# Design review: a minibinder against pyridoxamine 5'-phosphate oxidase

The target was pyridoxamine 5'-phosphate oxidase from Bacillota.

Target sequence: MEKLNYFEAEKEVIDSISKNKLMVLATSFENRVTARTMSIINKGITIFFQTDKNFIKYQQIERNPNVALCIENIQIEGIAKIKGHPYENSFFTDTFKIKHKGSYENYSHLTDEIVIEVEPHFITFWKYNETDRKPYRDFINVRERKAYREYYLKTI

Starting binder sequence: SKLTPEEIARLREILAKLEELAKIPREDDQNQVLVDQLSDEALDIMEDALAAGDKTAKELKQEYNAIIKKIL

Folding the sequences together gives this model.
């Protein structure tokens, strides 16, 4: 495995996250796994969304904060944190109302709406080198602040 | 009206789609992305007309708000 500069690898991931309006969120509790597409925003590598506290994803996060997020070629493993009402978080309201105008107007004022913050701890980034026509993966270990690249090796 | 006939036709199409989505039983927001996308488009179309006090836009916004209330 090739060692990468952590700051540069993290910046590339942040840029990729920032280009996306949506991610699939997976939550789980007691062998029940559920997933759905979420409207997301980010601040650096940290990801935010809102949800009704009566929904299964919230109930699962309350009992098991371990979650996954994914879109296309990026997979994020992280810890979900319950952060309170959208209006109690100026970063959330200022950013979400621009990126998700309809969802903000329709739901962010509701009493049962709660912001969830996801702190990533491990990220897999699938890539393809067009020059040598080889797939490879970048791994970002956020907790250790280390990044690596791995090229696929054919099994003989 | 500050809305063109094409904009009014698109808004009515959006409202009809949202009305159909409102019939889906409330669950873990499985259609929320579709509602969000349709809502964003509807609000974008109406934005300038609403700011100008256009009567047609106000009426369509009231219909929109009533449908969103059914979705909640």
């Amino acid at each position: 495995m090739e060692k990468l500069n952590y700051f540069e690898a993290e910046k590339e991931v942040i840029d990729s996250i920032s280009k996306n309006k949506l991610m699939v969120l997976a939550t789980s509790f007691e062998n029940r796994v559920t997933a759905r597409t979420m409207s997301i925003i980010n601040k650096g590598i940290t990801i935010f969304f809102q949800t009704d506290k009566n929904f299964i994803k919230y109930q699962q996060i309350e009992r098991n904060p371990n979650v996954a997020l994914c879109i296309e070629n990026i997979q994020i493993e992280g810890i979900a944190k319950i952060k309170g009402h959208p209006y109690e978080n100026s970063f959330f309201t200022d950013t979400f109302k621009i990126k998700h105008k309809g969802s903000y107007e329709n739901y962010s004022h509701l009493t049962d709406e709660i912001v969830i913050e996801v702190e990533p701890h491990f990220i897999t980034f699938w890539k393809y080198n067009e020059t040598d026509r080889k797939p490879y993966r970048d791994f970002i270990n956020v907790r250790e602040r280390k990044a690596y690249r791995e090229y696929y090796l054919k099994t003989i | 009206s500050k809305l063109t006939p094409e904009e009014i036709a698109r808004l009515r199409e959006i409202l009809a789609k949202l009305e159909e989505l409102a019939k889906i039983p409330r669950e873990d927001d499985q259609n929320q992305v579709l509602v969000d996308q349709l809502s964003d488009e509807a609000l974008d179309i109406m934005e300038d007309a609403l700011a100008a006090g256009d009567k047609t836009a106000k009426e369509l916004k009231q219909e929109y708000n009533a449908i969103i209330k059914k979705i909640l």

All structures and binding outcomes described here were predicted by computation rather than measured.

## Step 1: D29->R + K61->F

In the starting binder, D29 on helix 2 formed a salt bridge with target K57, and K61 on helix 3 formed one with target E105. Predicted binding was greatly reduced, and the variant could not be placed reliably on the target. Putting arginine near a lysine and removing the charge facing a glutamate may both have contributed.

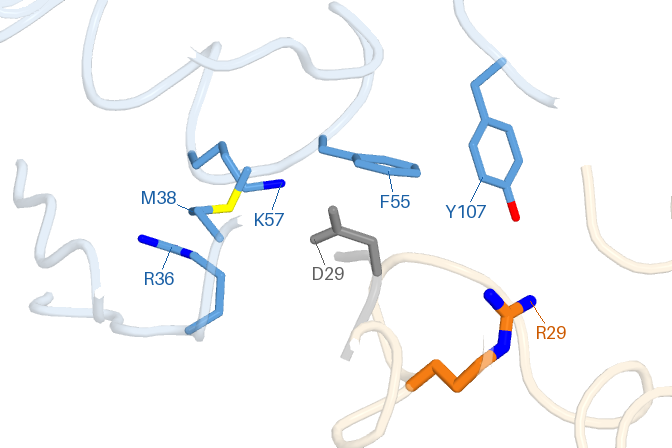
Binder change D29->R overlaid on the earlier pose, with the old side chain gray, the new one orange, and target R36, F55 and K57 among the residues in blue. These views use one predicted model apiece and draw its polar contacts as dashes; the discussion ignores those that don't recur across predictions.

## Step 2: D28->F + S39->H

The binder's loop residue D28 paired with target R36 and K57 and lay against F55 and I56. Its S39, on helix 2, touched target G102 and hydrogen-bonded to N106. The variant came out far behind in the prediction, with no dependable binding mode. Lost charge pairing, crowding by histidine near the target's glycine, or both could account for this.

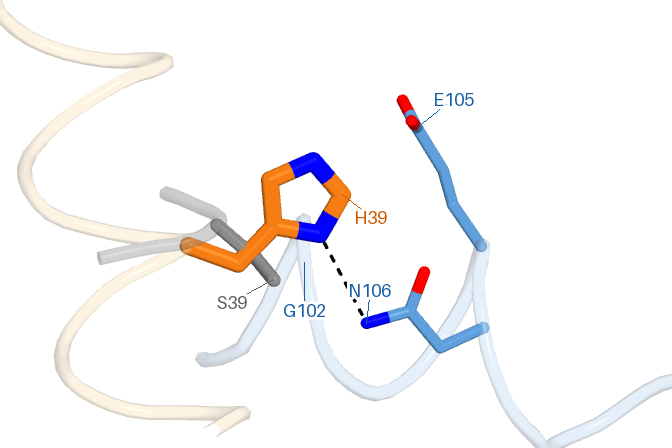
Binder change S39->H beside target G102, E105 and N106.

## Step 3: R26->P + E27->D + Y64->L

In the binder's loop, R26 made a salt bridge with target D52 and rested on F55, which binder E27 only grazed. On helix 3, Y64 hydrogen-bonded to target N106. Predicted affinity decreased, and the new contacts were uncertain. Proline may have distorted the loop, though its effect could not be separated from the other changes.

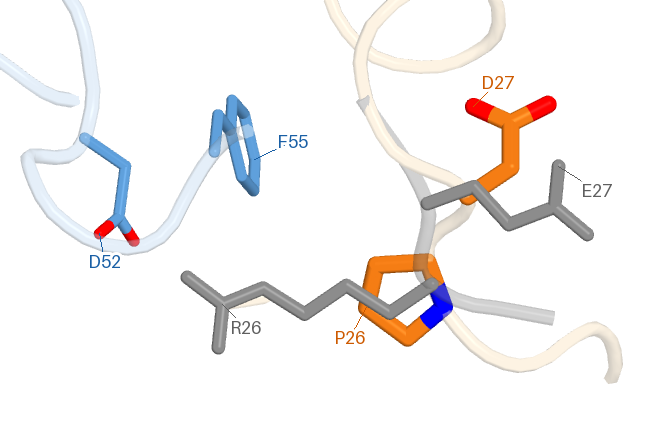
Binder changes R26->P + E27->D near target D52 and F55.

## Step 4: S39->K + D40->P

Binder S39 contacted target G102 and N106, while its neighbour D40 hydrogen-bonded to the backbone of target K101 and G102. The modelled interaction became much weaker, and no clear arrangement emerged. Proline probably disturbed helix 2, and lysine may have been too long for the serine's site.

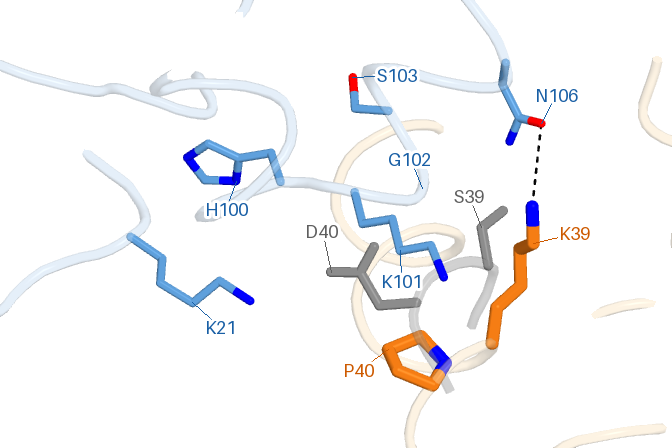
Binder changes S39->K + D40->P beside target K101, G102 and N106.

## Step 5: R26->P + A57->F

Binder R26 engaged target D52 and F55, whereas A57 on helix 3 had no consistent target contact. This variant was expected to be a much weaker binder, and its position was unresolved. It shared its proline with step 3 but fell further, hinting that the bulky phenylalanine upset the binder's own packing.

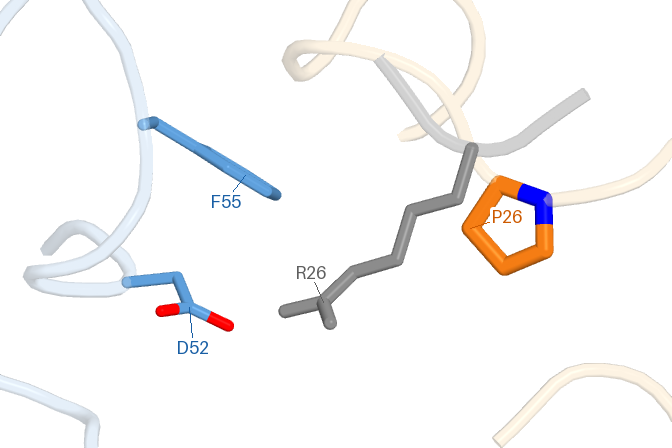
Binder change R26->P with target D52 and F55.

## Step 6: D36->K + D40->E

On helix 2, binder D36 hydrogen-bonded to target S39 and touched S103; a turn later, binder D40 held the backbone of target K101 and G102. Predicted affinity decreased sharply, leaving no trustworthy contacts to inspect. This patch may need short acidic side chains, and the changes reversed one charge and lengthened both residues.

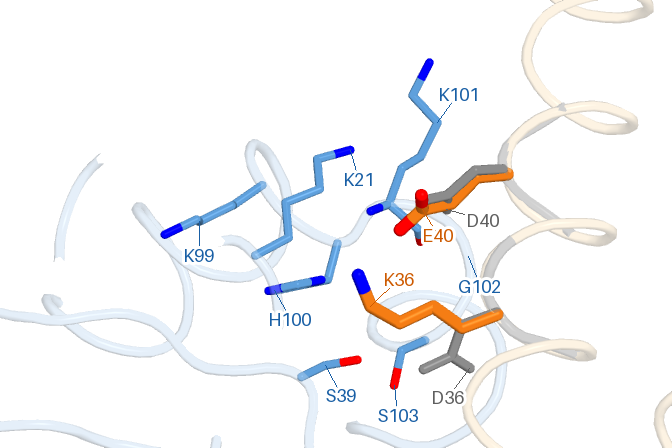
Binder changes D36->K + D40->E overlaid on the earlier pose, near target S39, K101, G102 and S103.

## Step 7: D40->K + D44->Q

Binder D40 bonded to the target backbone at K101 and G102, and binder D44, also on helix 2, formed a salt bridge with that lysine. The prediction put this variant far behind, without a settled placement. Removing two acids and adding a positive charge beside target K101 probably spoiled the local charge match.

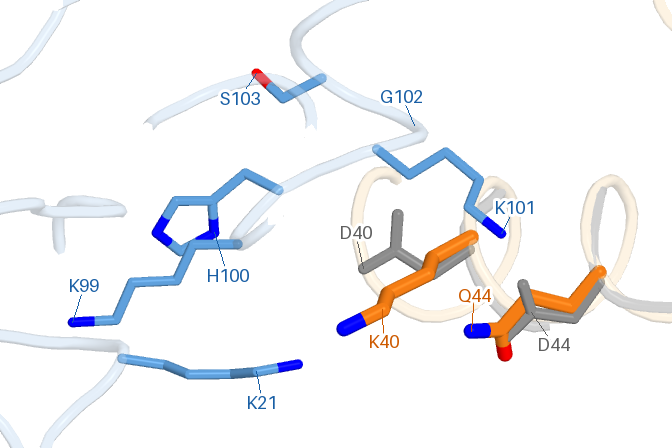
Binder changes D40->K + D44->Q overlaid on the earlier pose, near target K21, K101 and G102.

## Step 8: R26->Q + S39->V

Binder R26 contacted target D52 and F55, and binder S39 contacted target G102 and N106. Predicted binding was strongly reduced, and the geometry of the complex was uncertain. Valine is branched and lacks a hydroxyl, so it plausibly suited the serine's close polar site poorly, although this step did not isolate it.

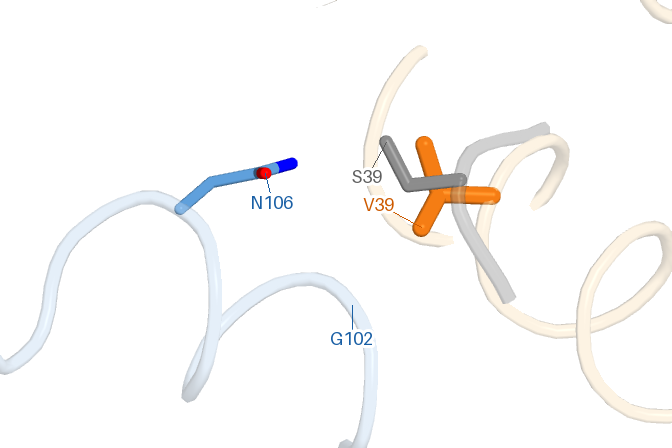
Binder change S39->V beside target G102 and N106.

## Step 9: E27->P + L72->A

Binder E27 brushed target F55, and the terminal L72 lay against target Y107 and L110. Predicted binding was essentially unchanged, so the starting design remained the running best. P27 still brushed target F55, A72 kept only target Y107, and binder D28 lost target I56 and K57. The lost contacts apparently contributed little.

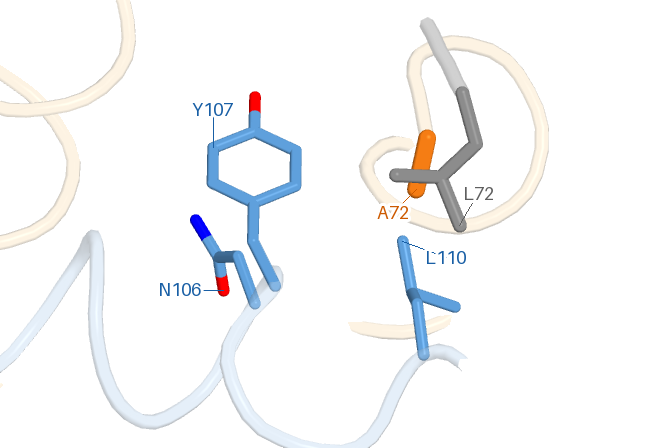
Binder change L72->A near target N106, Y107 and L110.

## Step 10: R26->Q + E27->D

Binder R26 paired with target D52 and leaned on F55, which binder E27 scarcely reached. The variant came out about level in the prediction and was not kept. Q26 only grazed target Y107, and D27 grazed target F55. Binder D29 lost its salt bridge to target K57, while binder D28 gained packing there. This tolerance of Q26 pointed to S39->V as the likelier problem in step 8.

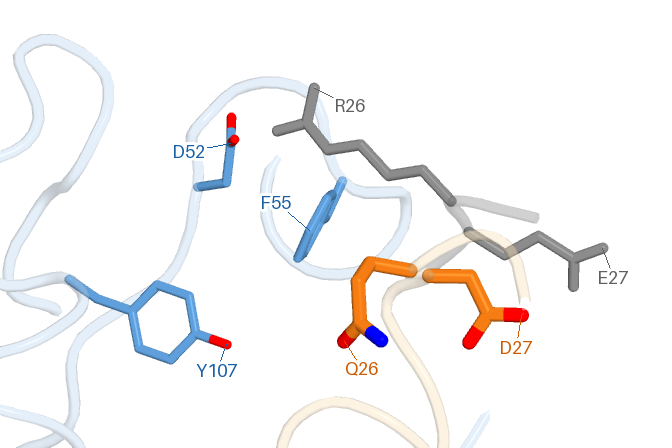
Binder changes R26->Q + E27->D near target D52, F55 and Y107.

## Step 11: D48->E + L72->Q

Binder D48 on helix 2 had no lasting target contact, and binder L72 touched target Y107 and L110. Predicted affinity increased, and both changes entered the running best. E48 still made no lasting contact, while Q72 retained the packing and added a hydrogen bond to the backbone of target N106. Glutamine's polar tip was the likelier source of the gain, though an indirect effect of E48 remained possible.

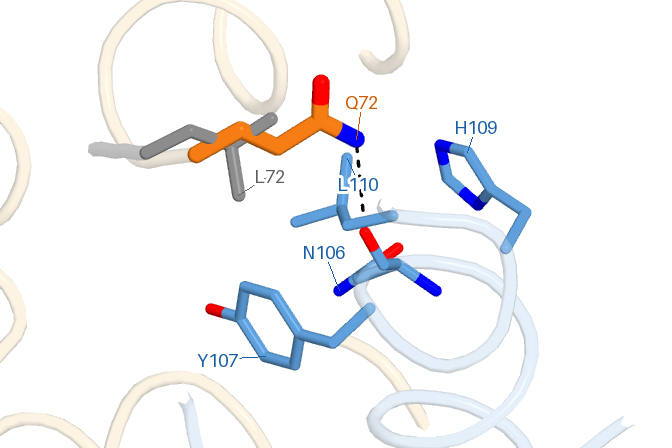
Binder change L72->Q beside target N106, Y107, H109 and L110.

## Step 12: E27->I + D29->E + D40->I

In the new running best, binder E27 rested on target F55 and bonded to the I56 backbone. Binder D29 paired with target R36 and K57, and binder D40 engaged target K21 and the G102 backbone. The modelled interaction got far weaker, with no reliable placement. Isoleucine cannot make side-chain hydrogen bonds or salt bridges, which probably mattered at one or both of its positions.

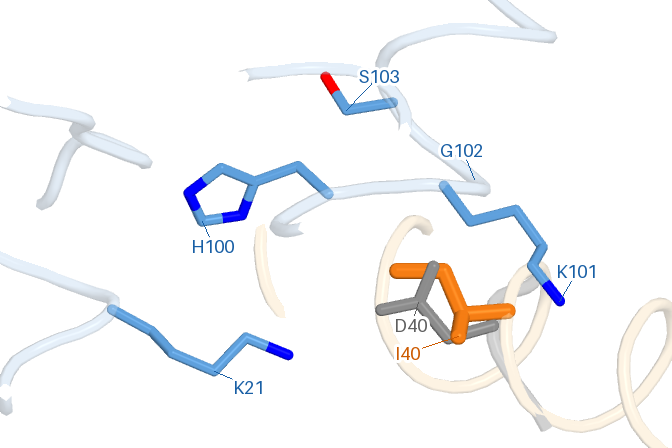
Binder change D40->I overlaid on the earlier pose, near target K21, K101 and G102.

## Step 13: I24->N + L43->I + Y64->F

The binder's loop residue I24 had no regular target contact, L43 on helix 2 lay against target K101 and E105, and Y64 hydrogen-bonded to target N106. Predicted binding improved, and all three changes were carried forward. N24 gained no regular contact, I43 kept the same partners, and F64 only skimmed target N106. The tyrosine's hydrogen bond seemed dispensable, but the contacts did not explain the gain.

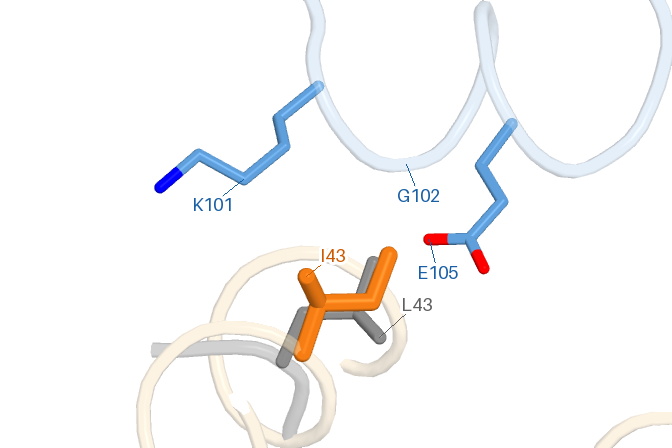
Binder change L43->I beside target K101, G102 and E105.

## Step 14: D40->S + I43->Q + K61->T

Binder D40 engaged target K21 and G102, binder I43 touched target K101 and E105, and binder K61 paired with that glutamate. A much weaker binder was predicted, and its orientation was unclear. Removing two salt bridges while making a hydrophobic contact polar was the likely cause.

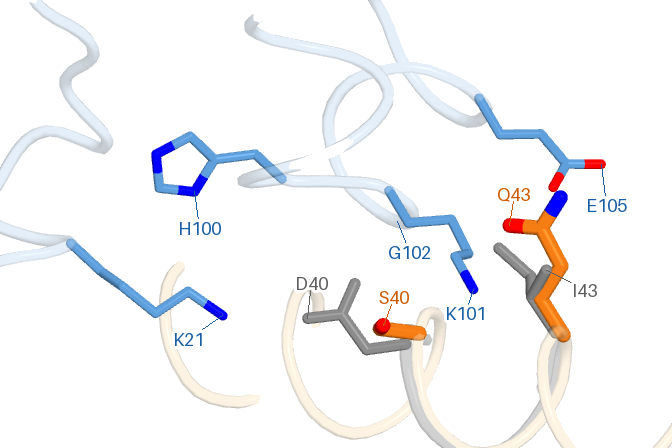
Binder changes D40->S + I43->Q overlaid on the earlier pose, near target K21, K101, G102 and E105.

## Step 15: V33->T + I43->F + M46->F

Along the binder's helix 2, V33 touched target T37, I43 touched target K101 and E105, and M46 had no stable target partner. The variant fell far behind in the prediction. T33 added a hydrogen bond to the target's T37 backbone, F43 additionally reached target G102, and F46 remained unengaged. However, binder R26, E27 and D40 lost their respective contacts with target Y107, I56 and K21. The added bulk may have shifted the binder.

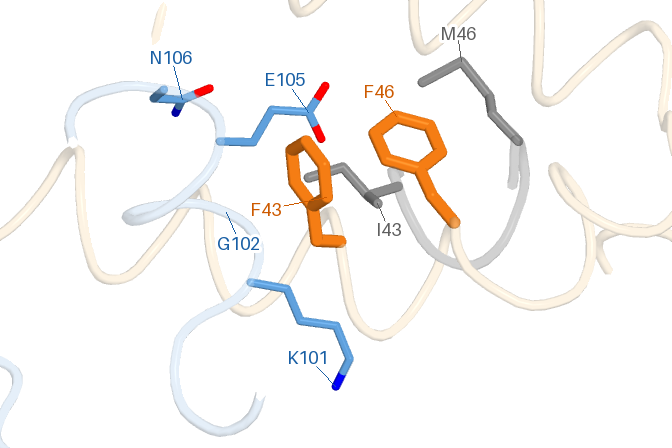
Binder changes I43->F + M46->F near target K101, G102, E105 and N106.

## Step 16: R26->V + D28->N

In the running best, binder R26 lay against target F55 and Y107 and paired with E113, while binder D28 no longer made a consistent contact. Predicted affinity decreased greatly. Neither new residue held the target. Binder E27 and Q32 lost hydrogen bonds to target I56 and Y107, although binder D36 gained one to target S103. Given step 10, either arginine mattered more in this background or the new pair unsettled the loop.

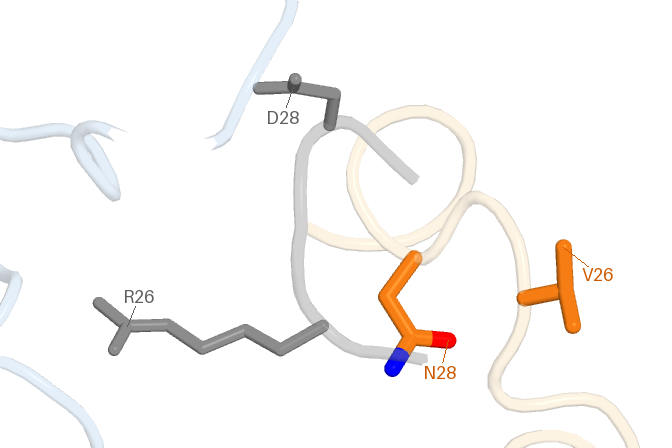
Binder changes R26->V + D28->N, with the old binder overlaid on the new pose.

## Step 17: I43->L + I71->M

Binder I43 rested on target K101 and E105, and I71 on helix 3 lightly touched target Y107. The modelled interaction became much stronger, and this variant became the running best. Both new residues kept the same contacts, leaving the size of the gain unexplained. Leucine and methionine generally suit helices better than isoleucine, so either might have steadied the binder.

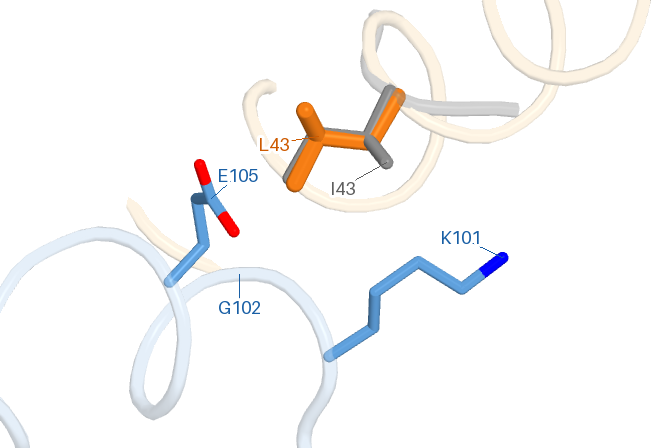
Binder change I43->L beside target K101, G102 and E105.

## The overall best and what the target wants

Step 17 gave the overall best design, with predicted binding greatly improved over the start. It carried I24->N + D48->E + Y64->F + I71->M + L72->Q, position 43 having returned to leucine.

Final binder sequence: SKLTPEEIARLREILAKLEELAKNPREDDQNQVLVDQLSDEALDIMEEALAAGDKTAKELKQEFNAIIKKMQ

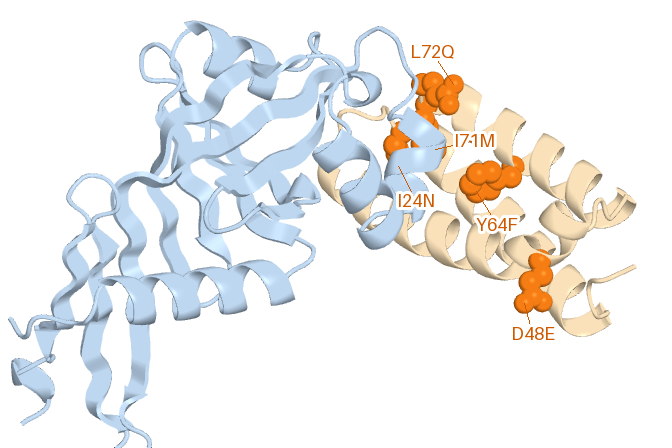
The final complex, with the target pale blue, the binder pale orange and side chains that differ from the start as orange spheres.

The predictions favored an acidic helix 2 facing the target's lysines: binder D29 at K57, D40 at K21 and the G102 backbone, and D44 and E47 at K101. They also favored short polar residues, binder D36 and S39, against target G102, S103 and N106, with aliphatic V33 on target L22 and T37 and L43 on target K101 and E105. Because changes always came in groups, these individual preferences were inferences.

Around this core, the favored design paired binder K61 with target E105, set binder R26 and E27 against target F55, and met target N106 and Y107 with binder I68 and Q32. A glutamine at binder position 72 supplied both packing and a backbone hydrogen bond.

The predictions argued against replacing binder S39 or D40, since every variant that did so fell far behind. They also disfavored combinations that put positive charges in place of the helix 2 acids, removed binder K61, or placed proline at 26 or glutamine or phenylalanine at 43.